An antibody against a Burkholderia acyl carrier protein

A small helical protein offers an antibody little room to grip. Exposed hydrophobic side chains lie among charged groups and loop backbone, and a binder must cover the former without stranding the latter away from water. The target here was an acyl carrier protein from Burkholderia, and the binder was an antibody Fv.

Target: MTHTIDITETIHNTCRSVLGIPDLQSDEDFFERGVSSLTIVELQIQIEQLVQRQVPTSKLMAAPTVQGWSQVYREAAAS

Starting binder: VH: QVQLKQSGPGLVQPGGSLSITCTVSGFSATYYIDHWVRQSPGKGLEWLGVILSSKYPLYNTPFTSRLSINKDNSKSQVFFKMNSLQSNDTAIYYCAREDDPGYPGIEYWGQGTLVTVSA VL: DIQMTQSPVILSVSPGERVSFSCRASQSTYKSLHWYQQRTNGSPRLLIKYANYLNSGIPSRFSGSGSGTDFTLSINSVESEDIADYYCQQWFMSPVTFGAGTKLELK

Predicted complex (target, then binder):
Amino acid sequence: MTHTIDITETIHNTCRSVLGIPDLQSDEDFFERGVSSLTIVELQIQIEQLVQRQVPTSKLMAAPTVQGWSQVYREAAAS
Amino acid sequence: QVQLKQSGPGLVQPGGSLSITCTVSGFSATYYIDHWVRQSPGKGLEWLGVILSSKYPLYNTPFTSRLSINKDNSKSQVFFKMNSLQSNDTAIYYCAREDDPGYPGIEYWGQGTLVTVSA
Amino acid sequence: DIQMTQSPVILSVSPGERVSFSCRASQSTYKSLHWYQQRTNGSPRLLIKYANYLNSGIPSRFSGSGSGTDFTLSINSVESEDIADYYCQQWFMSPVTFGAGTKLELK
């Protein structure tokens, strides 16, 4: 049975795990928490492997929260 | 104790290529990314590029056409190759590793490799 | 690219004095700034990360402050082992860039 991917939960869990911030809130700005642009690219690579969608890095940089990324990936076409 | 050990100093002819191997020991974290930085009297510390945990390389724009960074995680080695060196590429080259994605900082540095490009 | 400007070029002080190092970014880096120490013939050593977090193993006489474009590294009582060059480095935006450094020397 195929499990439906929860995009928001997948993004949130990946960010908490990779960043090592278990209390990361979905509305927290990554740059305010000290996340570098290099780490953003690392997160994007891991998230896109899981959600099977691709987005421009610039859209992720413009909305640097779990909530913002969830919306960007929901709007993206499946690849 | 974490140690980054770089292959030895090099003398390179103009137009030649540079290869440096960085071997890491004593490291146990699962997340890490590896930077390459050089230092010269004229330009100070200059970031050359990085290889991410995913093995995806990112290069500083002036070096994109002549720089290649790769790694072999099974051997704990990072490989740096730069082509078409000229005299202004004379510098000390460092490999360096960071392992804290929440508060990135380049914690571990190799001893440096002096590279001299003869005039 | 974000340019990092450090001042002064050289700081000359007596042991026990308080010193401050200035670093200014050409555009906001939020708090995405690190400080490094480099002794003669040594590799860079991470002192402060994220503008004001003291790295593990660094003496408490070192501290950092600032955000946006203006950052300060301070040593509240200089010791002879602190003779070195000090560099700031931003990591907010690729490419990663360093300041030109400030040399600390004793009178």

Nothing was measured in a laboratory: all structures and outcomes were computed. H: and L: mark the binder's heavy and light chains, target residues carry no prefix, and numbering runs sequentially along each chain.

The starting design had no reliable pose, so its residues had no assignable contacts. The first candidate carried H:P101L in CDR-H3, and predicted binding went down relative to the start. The complex remained unresolved, leaving no contacts to explain why.

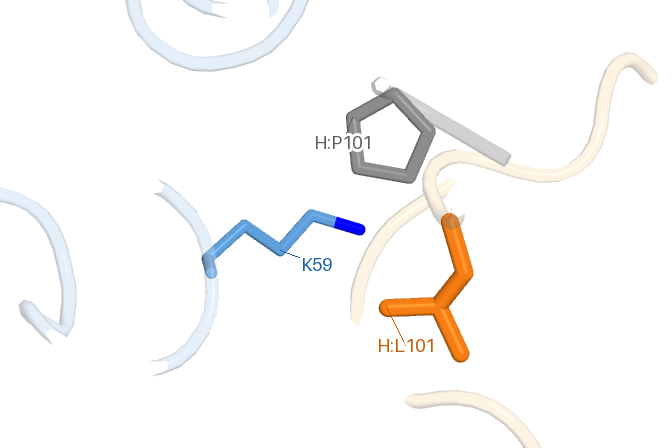
H:P101L near target K59, with the old binder overlaid on the new pose; in close-ups, old side chains are gray, new ones orange and target residues blue. Only one of the repeated predictions is pictured each time, with dashes for its possible hydrogen bonds; the text goes by what most predictions agree on, which may be fewer bonds.

The candidate H:Y31W/H:S54G/L:Y50K/L:F92Y altered four loops of the starting design. It showed a loss in computed affinity, again without a dependable pose.

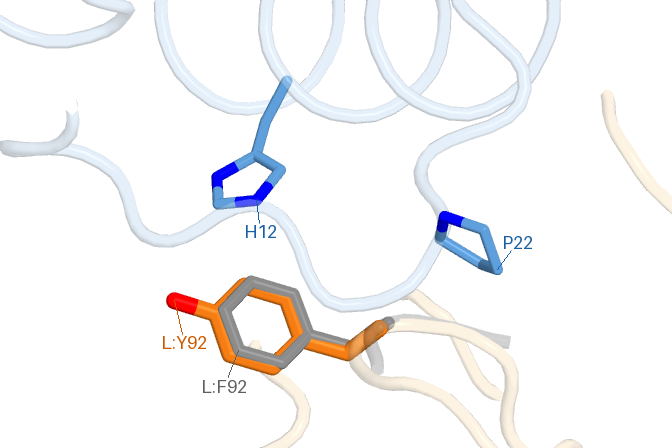
L:F92Y near target H12 and P22, with the old binder overlaid on the new pose.

H:L52A shortened a hydrophobic side chain in CDR-H2. The prediction was a loss for binding, and no settled interface emerged to account for it.

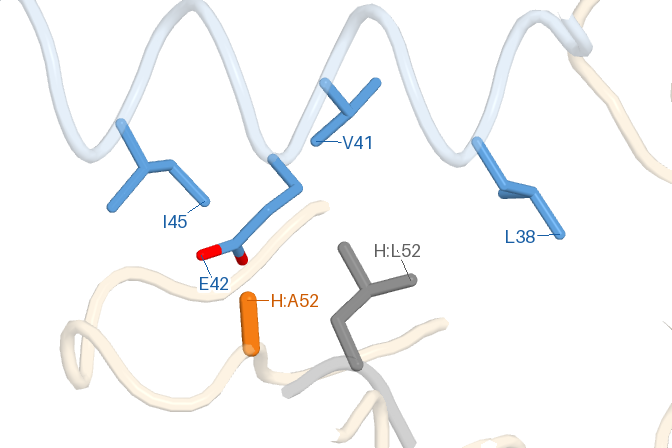
H:L52A with target L38, V41, E42 and I45.

H:S54A/H:Y56L/H:L58M/H:P101L placed nonpolar side chains across CDR-H2 and CDR-H3. Its modelled binding was judged worse than that of the start, and its placement stayed uncertain.

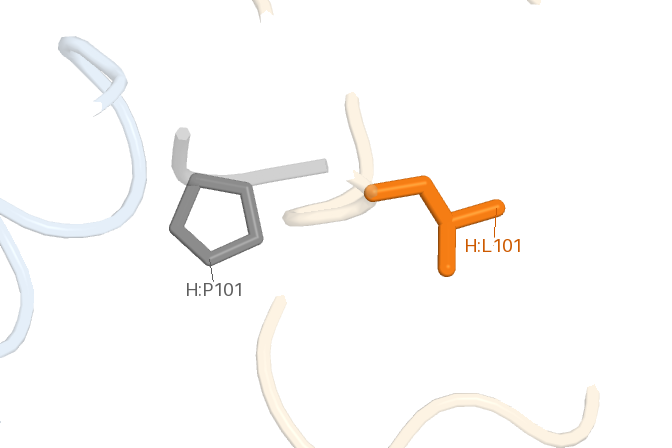
H:P101L, with the old binder overlaid on the new pose and no target residue close enough to draw.

H:L52E/H:S53D/H:S54G/H:G102D brought acidic groups into the same two loops. Predicted binding fell. With no trustworthy pose, the loss could not be traced to charge or to any one mutation.

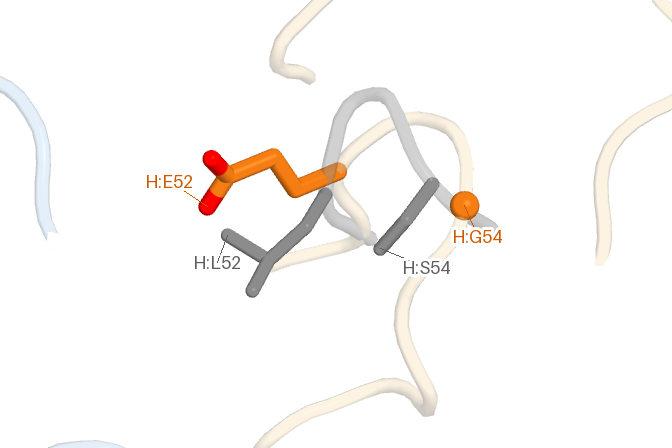
H:L52E and H:S54G, with the old binder overlaid on the new pose and no target residue close enough to draw.

H:S54K/H:P104Q/L:W91L/L:F92T changed CDR-H2 and both third loops. Computed affinity was essentially unchanged, and the starting design was retained, but a defined pose appeared. L:T92 lay against F31 and hydrogen-bonded through its backbone to S37, while H:Q104 bonded to the G34 backbone and touched S36. H:K54 grazed I45, and L:L91 grazed S36 and S37.

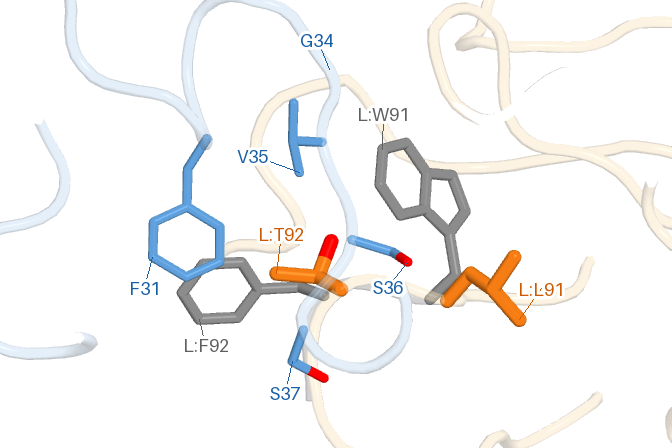
L:F92T and L:W91L with target F31, G34, V35, S36 and S37.

H:D99P/H:P101L/L:S32N/L:F92L, also made from the start, changed CDR-H3, CDR-L1 and CDR-L3. It was a large predicted gain for binding and became the best design so far. H:L101 rested on T39, and L:L92 met F31 while its backbone bonded to S37. L:N32 brushed G34, V35 and S36, and H:P99 made no stable contact, though proline may have shaped the loop. Since H:P101L alone had fared worse, the gain evidently needed at least one of the other mutations.

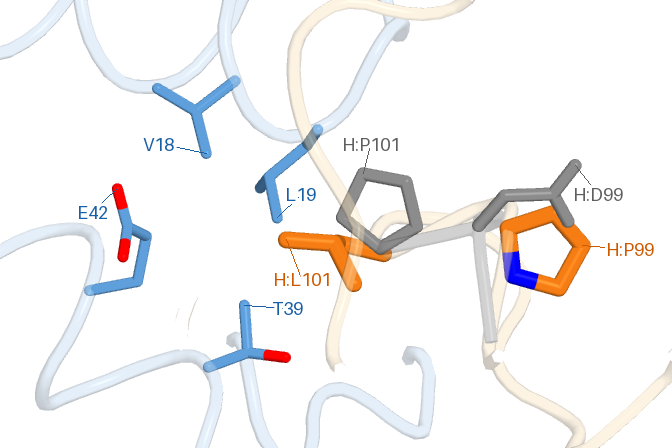
H:P101L and H:D99P with target V18, L19, T39 and E42.

In this new background, H:S53G removed a CDR-H2 hydroxyl that hydrogen-bonded to E42. Modelled binding was judged far worse, and the pose was no longer reliable. The carboxylate had probably lost a useful partner, and glycine may also have loosened the loop.

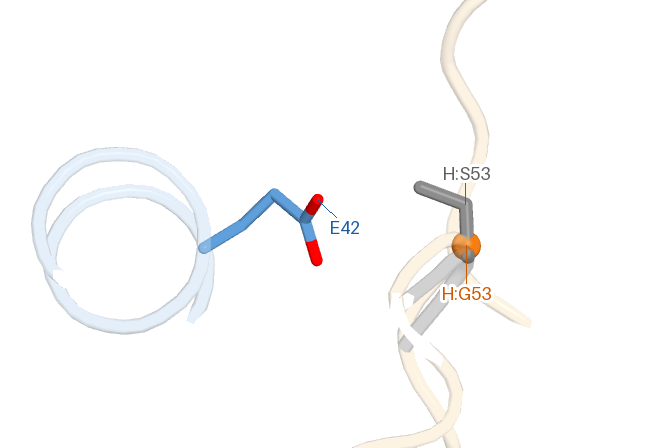
H:S53G with target E42, the variant overlaid on the earlier pose.

L:W91F reduced a CDR-L3 aromatic residue that lay against S36 and shared a backbone hydrogen bond with S37. Predicted binding went up, and this became the best design so far. The phenylalanine kept the S36 contact but not the bond. The smaller ring may have fitted more easily, although the contacts alone did not explain the gain.

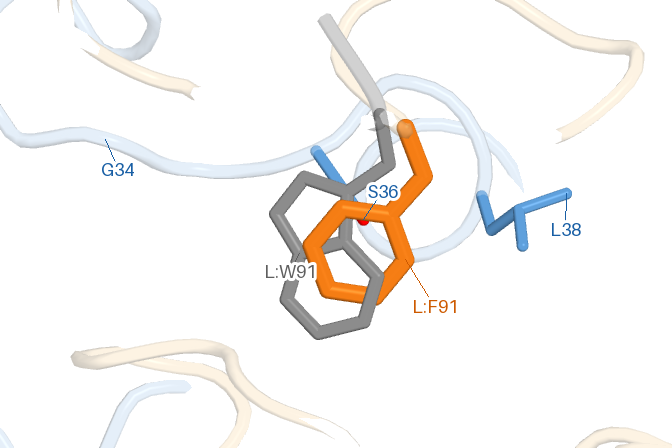
L:W91F with target G34, S36 and L38.

H:Y31N/H:H35R/H:L101E/L:F91W replaced residues touching, respectively, S17 and V18, L38 (lightly), T39, and S36. The result was a large loss in computed affinity, with no credible pose. Putting polar or charged groups at largely nonpolar contacts was a plausible cause, but the return to tryptophan could also have contributed.

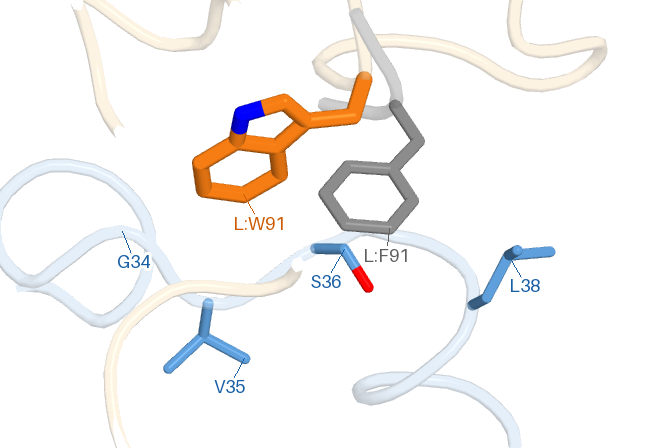
L:F91W with target G34, V35, S36 and L38, the variant overlaid on the earlier pose.

H:I33G/H:S54I/H:L58G/L:Y50H reached across the interface. H:I33 had covered L38 and H:L58 had covered V41; H:S54 had hydrogen-bonded to E42, and L:Y50 had lain against R33 and G34, bonding to their backbone. This was a severe predicted loss for binding, and the pose became uncertain. Hydrophobic cover and a hydroxyl partner for E42 were removed together, so their costs could not be separated.

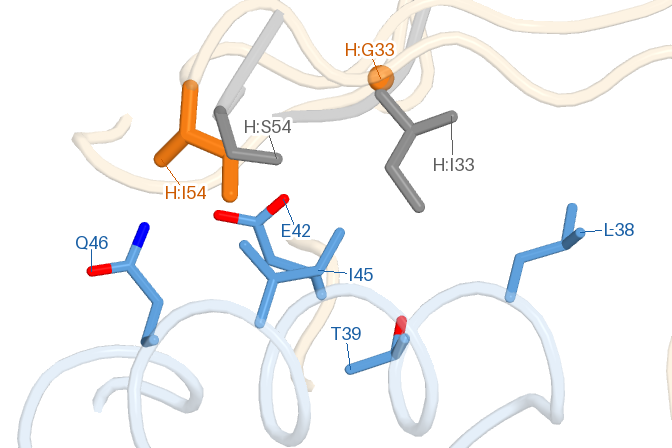
H:S54I and H:I33G with target L38, T39, E42, I45 and Q46, the variant overlaid on the earlier pose.

H:L58M/H:G102V/L:Y50S/L:L92Q revisited the V41, R33–G34 and F31–S37 contacts, and replaced a glycine whose backbone bonded to that of L19. Modelled binding was judged far worse. H:M58 reached L38 as well as V41, and L:Q92 kept F31 and part of the bonding to S37. H:V102 touched L19 and I21 but lacked the backbone bond, L:S50 had no steady contact, and H:S54 lost its backbone bond to E42. The added packing apparently could not repay these losses.

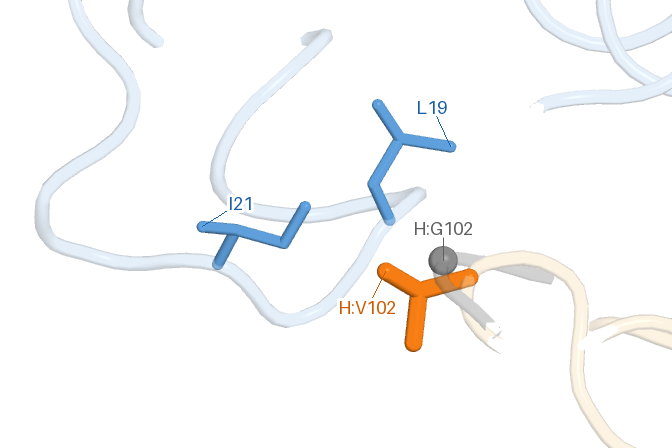
H:G102V with target L19 and I21.

H:Y56I exchanged a CDR-H2 ring resting on I45 for a branched aliphatic group. Predicted binding stayed level, and the tyrosine was kept. Isoleucine also met I45, suggesting that nonpolar cover mattered more here than aromaticity.

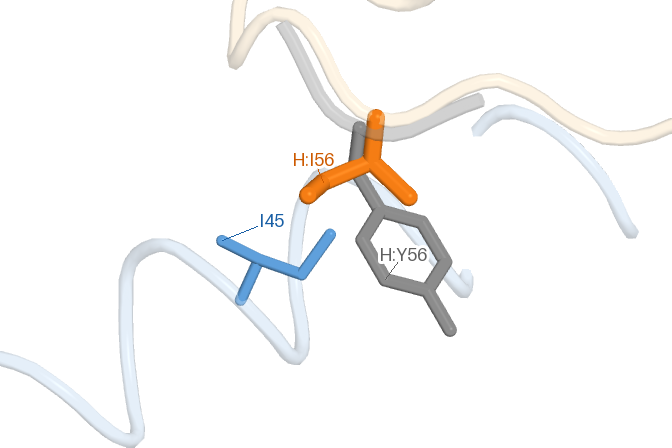
H:Y56I with target I45.

L:V96E put a charge at a CDR-L3 position that only skimmed L38. Computed affinity showed no real change, and the mutation was not carried forward. Glutamate packed against L38, perhaps using its methylene groups while the carboxylate stayed solvated.

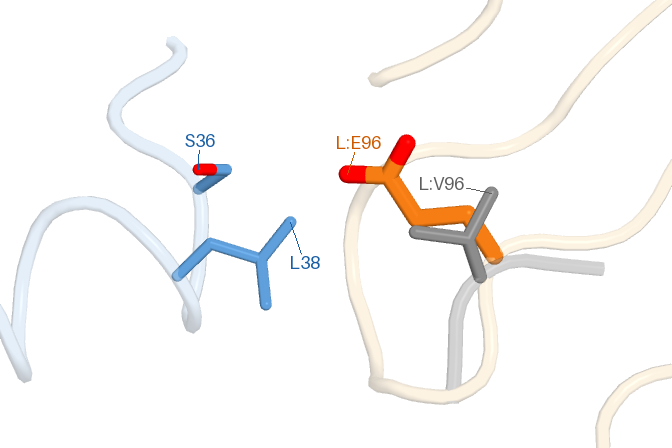
L:V96E with target S36 and L38.

H:L101Q replaced the leucine on T39 with a polar side chain of similar size. The prediction was a large loss for binding. Glutamine bonded to the S17 backbone and lay against L19 and G20. H:D100 gained a bond to T39 and L:F91 reached L38, but H:W47 lost L38 and L:Y50 lost its packing on R33. The amide seemed to have drawn the interface into a less favorable arrangement.

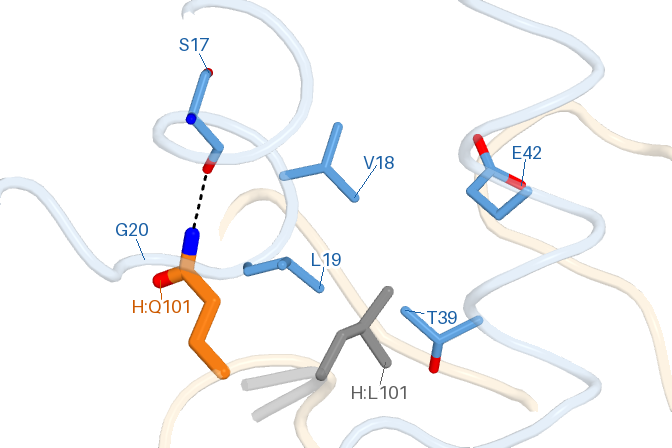
H:L101Q with target S17, V18, L19, G20, T39 and E42.

H:E98D/H:L101M/L:F91L/L:L92F changed one residue without stable target contact and those touching T39, S36, and F31 and S37. Its modelled binding was judged equivalent, and it was not adopted. H:M101 touched V18, T39 and E42, with a backbone bond to T39. L:F92 preserved the leucine's contacts, L:L91 only grazed S36, and H:D98 remained uninvolved. These conservative exchanges were either individually tolerated or offset one another.

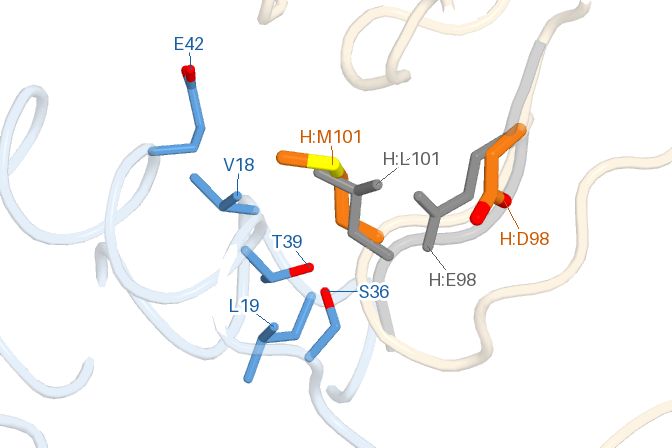
H:L101M and H:E98D with target V18, L19, S36, T39 and E42.

The best design overall was therefore H:D99P/H:P101L/L:S32N/L:W91F/L:F92L, with a confidently modelled interface and far better predicted binding than the start.

Final binder: VH: QVQLKQSGPGLVQPGGSLSITCTVSGFSATYYIDHWVRQSPGKGLEWLGVILSSKYPLYNTPFTSRLSINKDNSKSQVFFKMNSLQSNDTAIYYCAREPDLGYPGIEYWGQGTLVTVSA VL: DIQMTQSPVILSVSPGERVSFSCRASQSTYKNLHWYQQRTNGSPRLLIKYANYLNSGIPSRFSGSGSGTDFTLSINSVESEDIADYYCQQFLMSPVTFGAGTKLELK

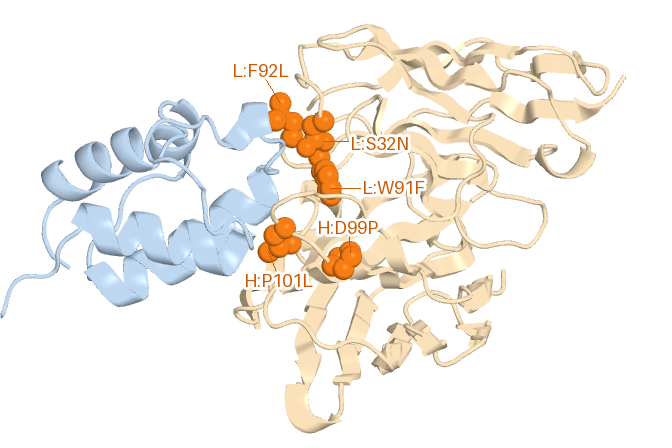
The final complex, with the target pale blue, the binder pale orange and the side chains that differ from the start as orange spheres.

The predictions favored nonpolar cover along the target's helical face: H:I33, H:W47 and H:V50 on L38, H:L52 and H:L58 on V41, and tyrosine or isoleucine at H:56 on I45. E42 was best served by the CDR-H2 serines, with H:S54 supplying the bonds in the final model. H:Y31 covered S17 and V18, and T39 suited leucine, or possibly methionine, at H:101. Along the neighboring loop, the favored arrangement had L:Y30 and a hydrophobic L:92 on F31, L:Y50 on R33 and G34, H:P104 on G34, and phenylalanine rather than tryptophan at L:91 on S36. Backbone hydrogen bonds ran from H:G102 to L19 and from L:L92 and L:S94 to S37.

The clearest things to avoid, by these predictions, were glycine at H:53 and glutamine at H:101. Combinations that shrank the hydrophobic cover, replaced L:Y50 or enlarged H:G102 also fared badly, though no single mutation among them could be blamed.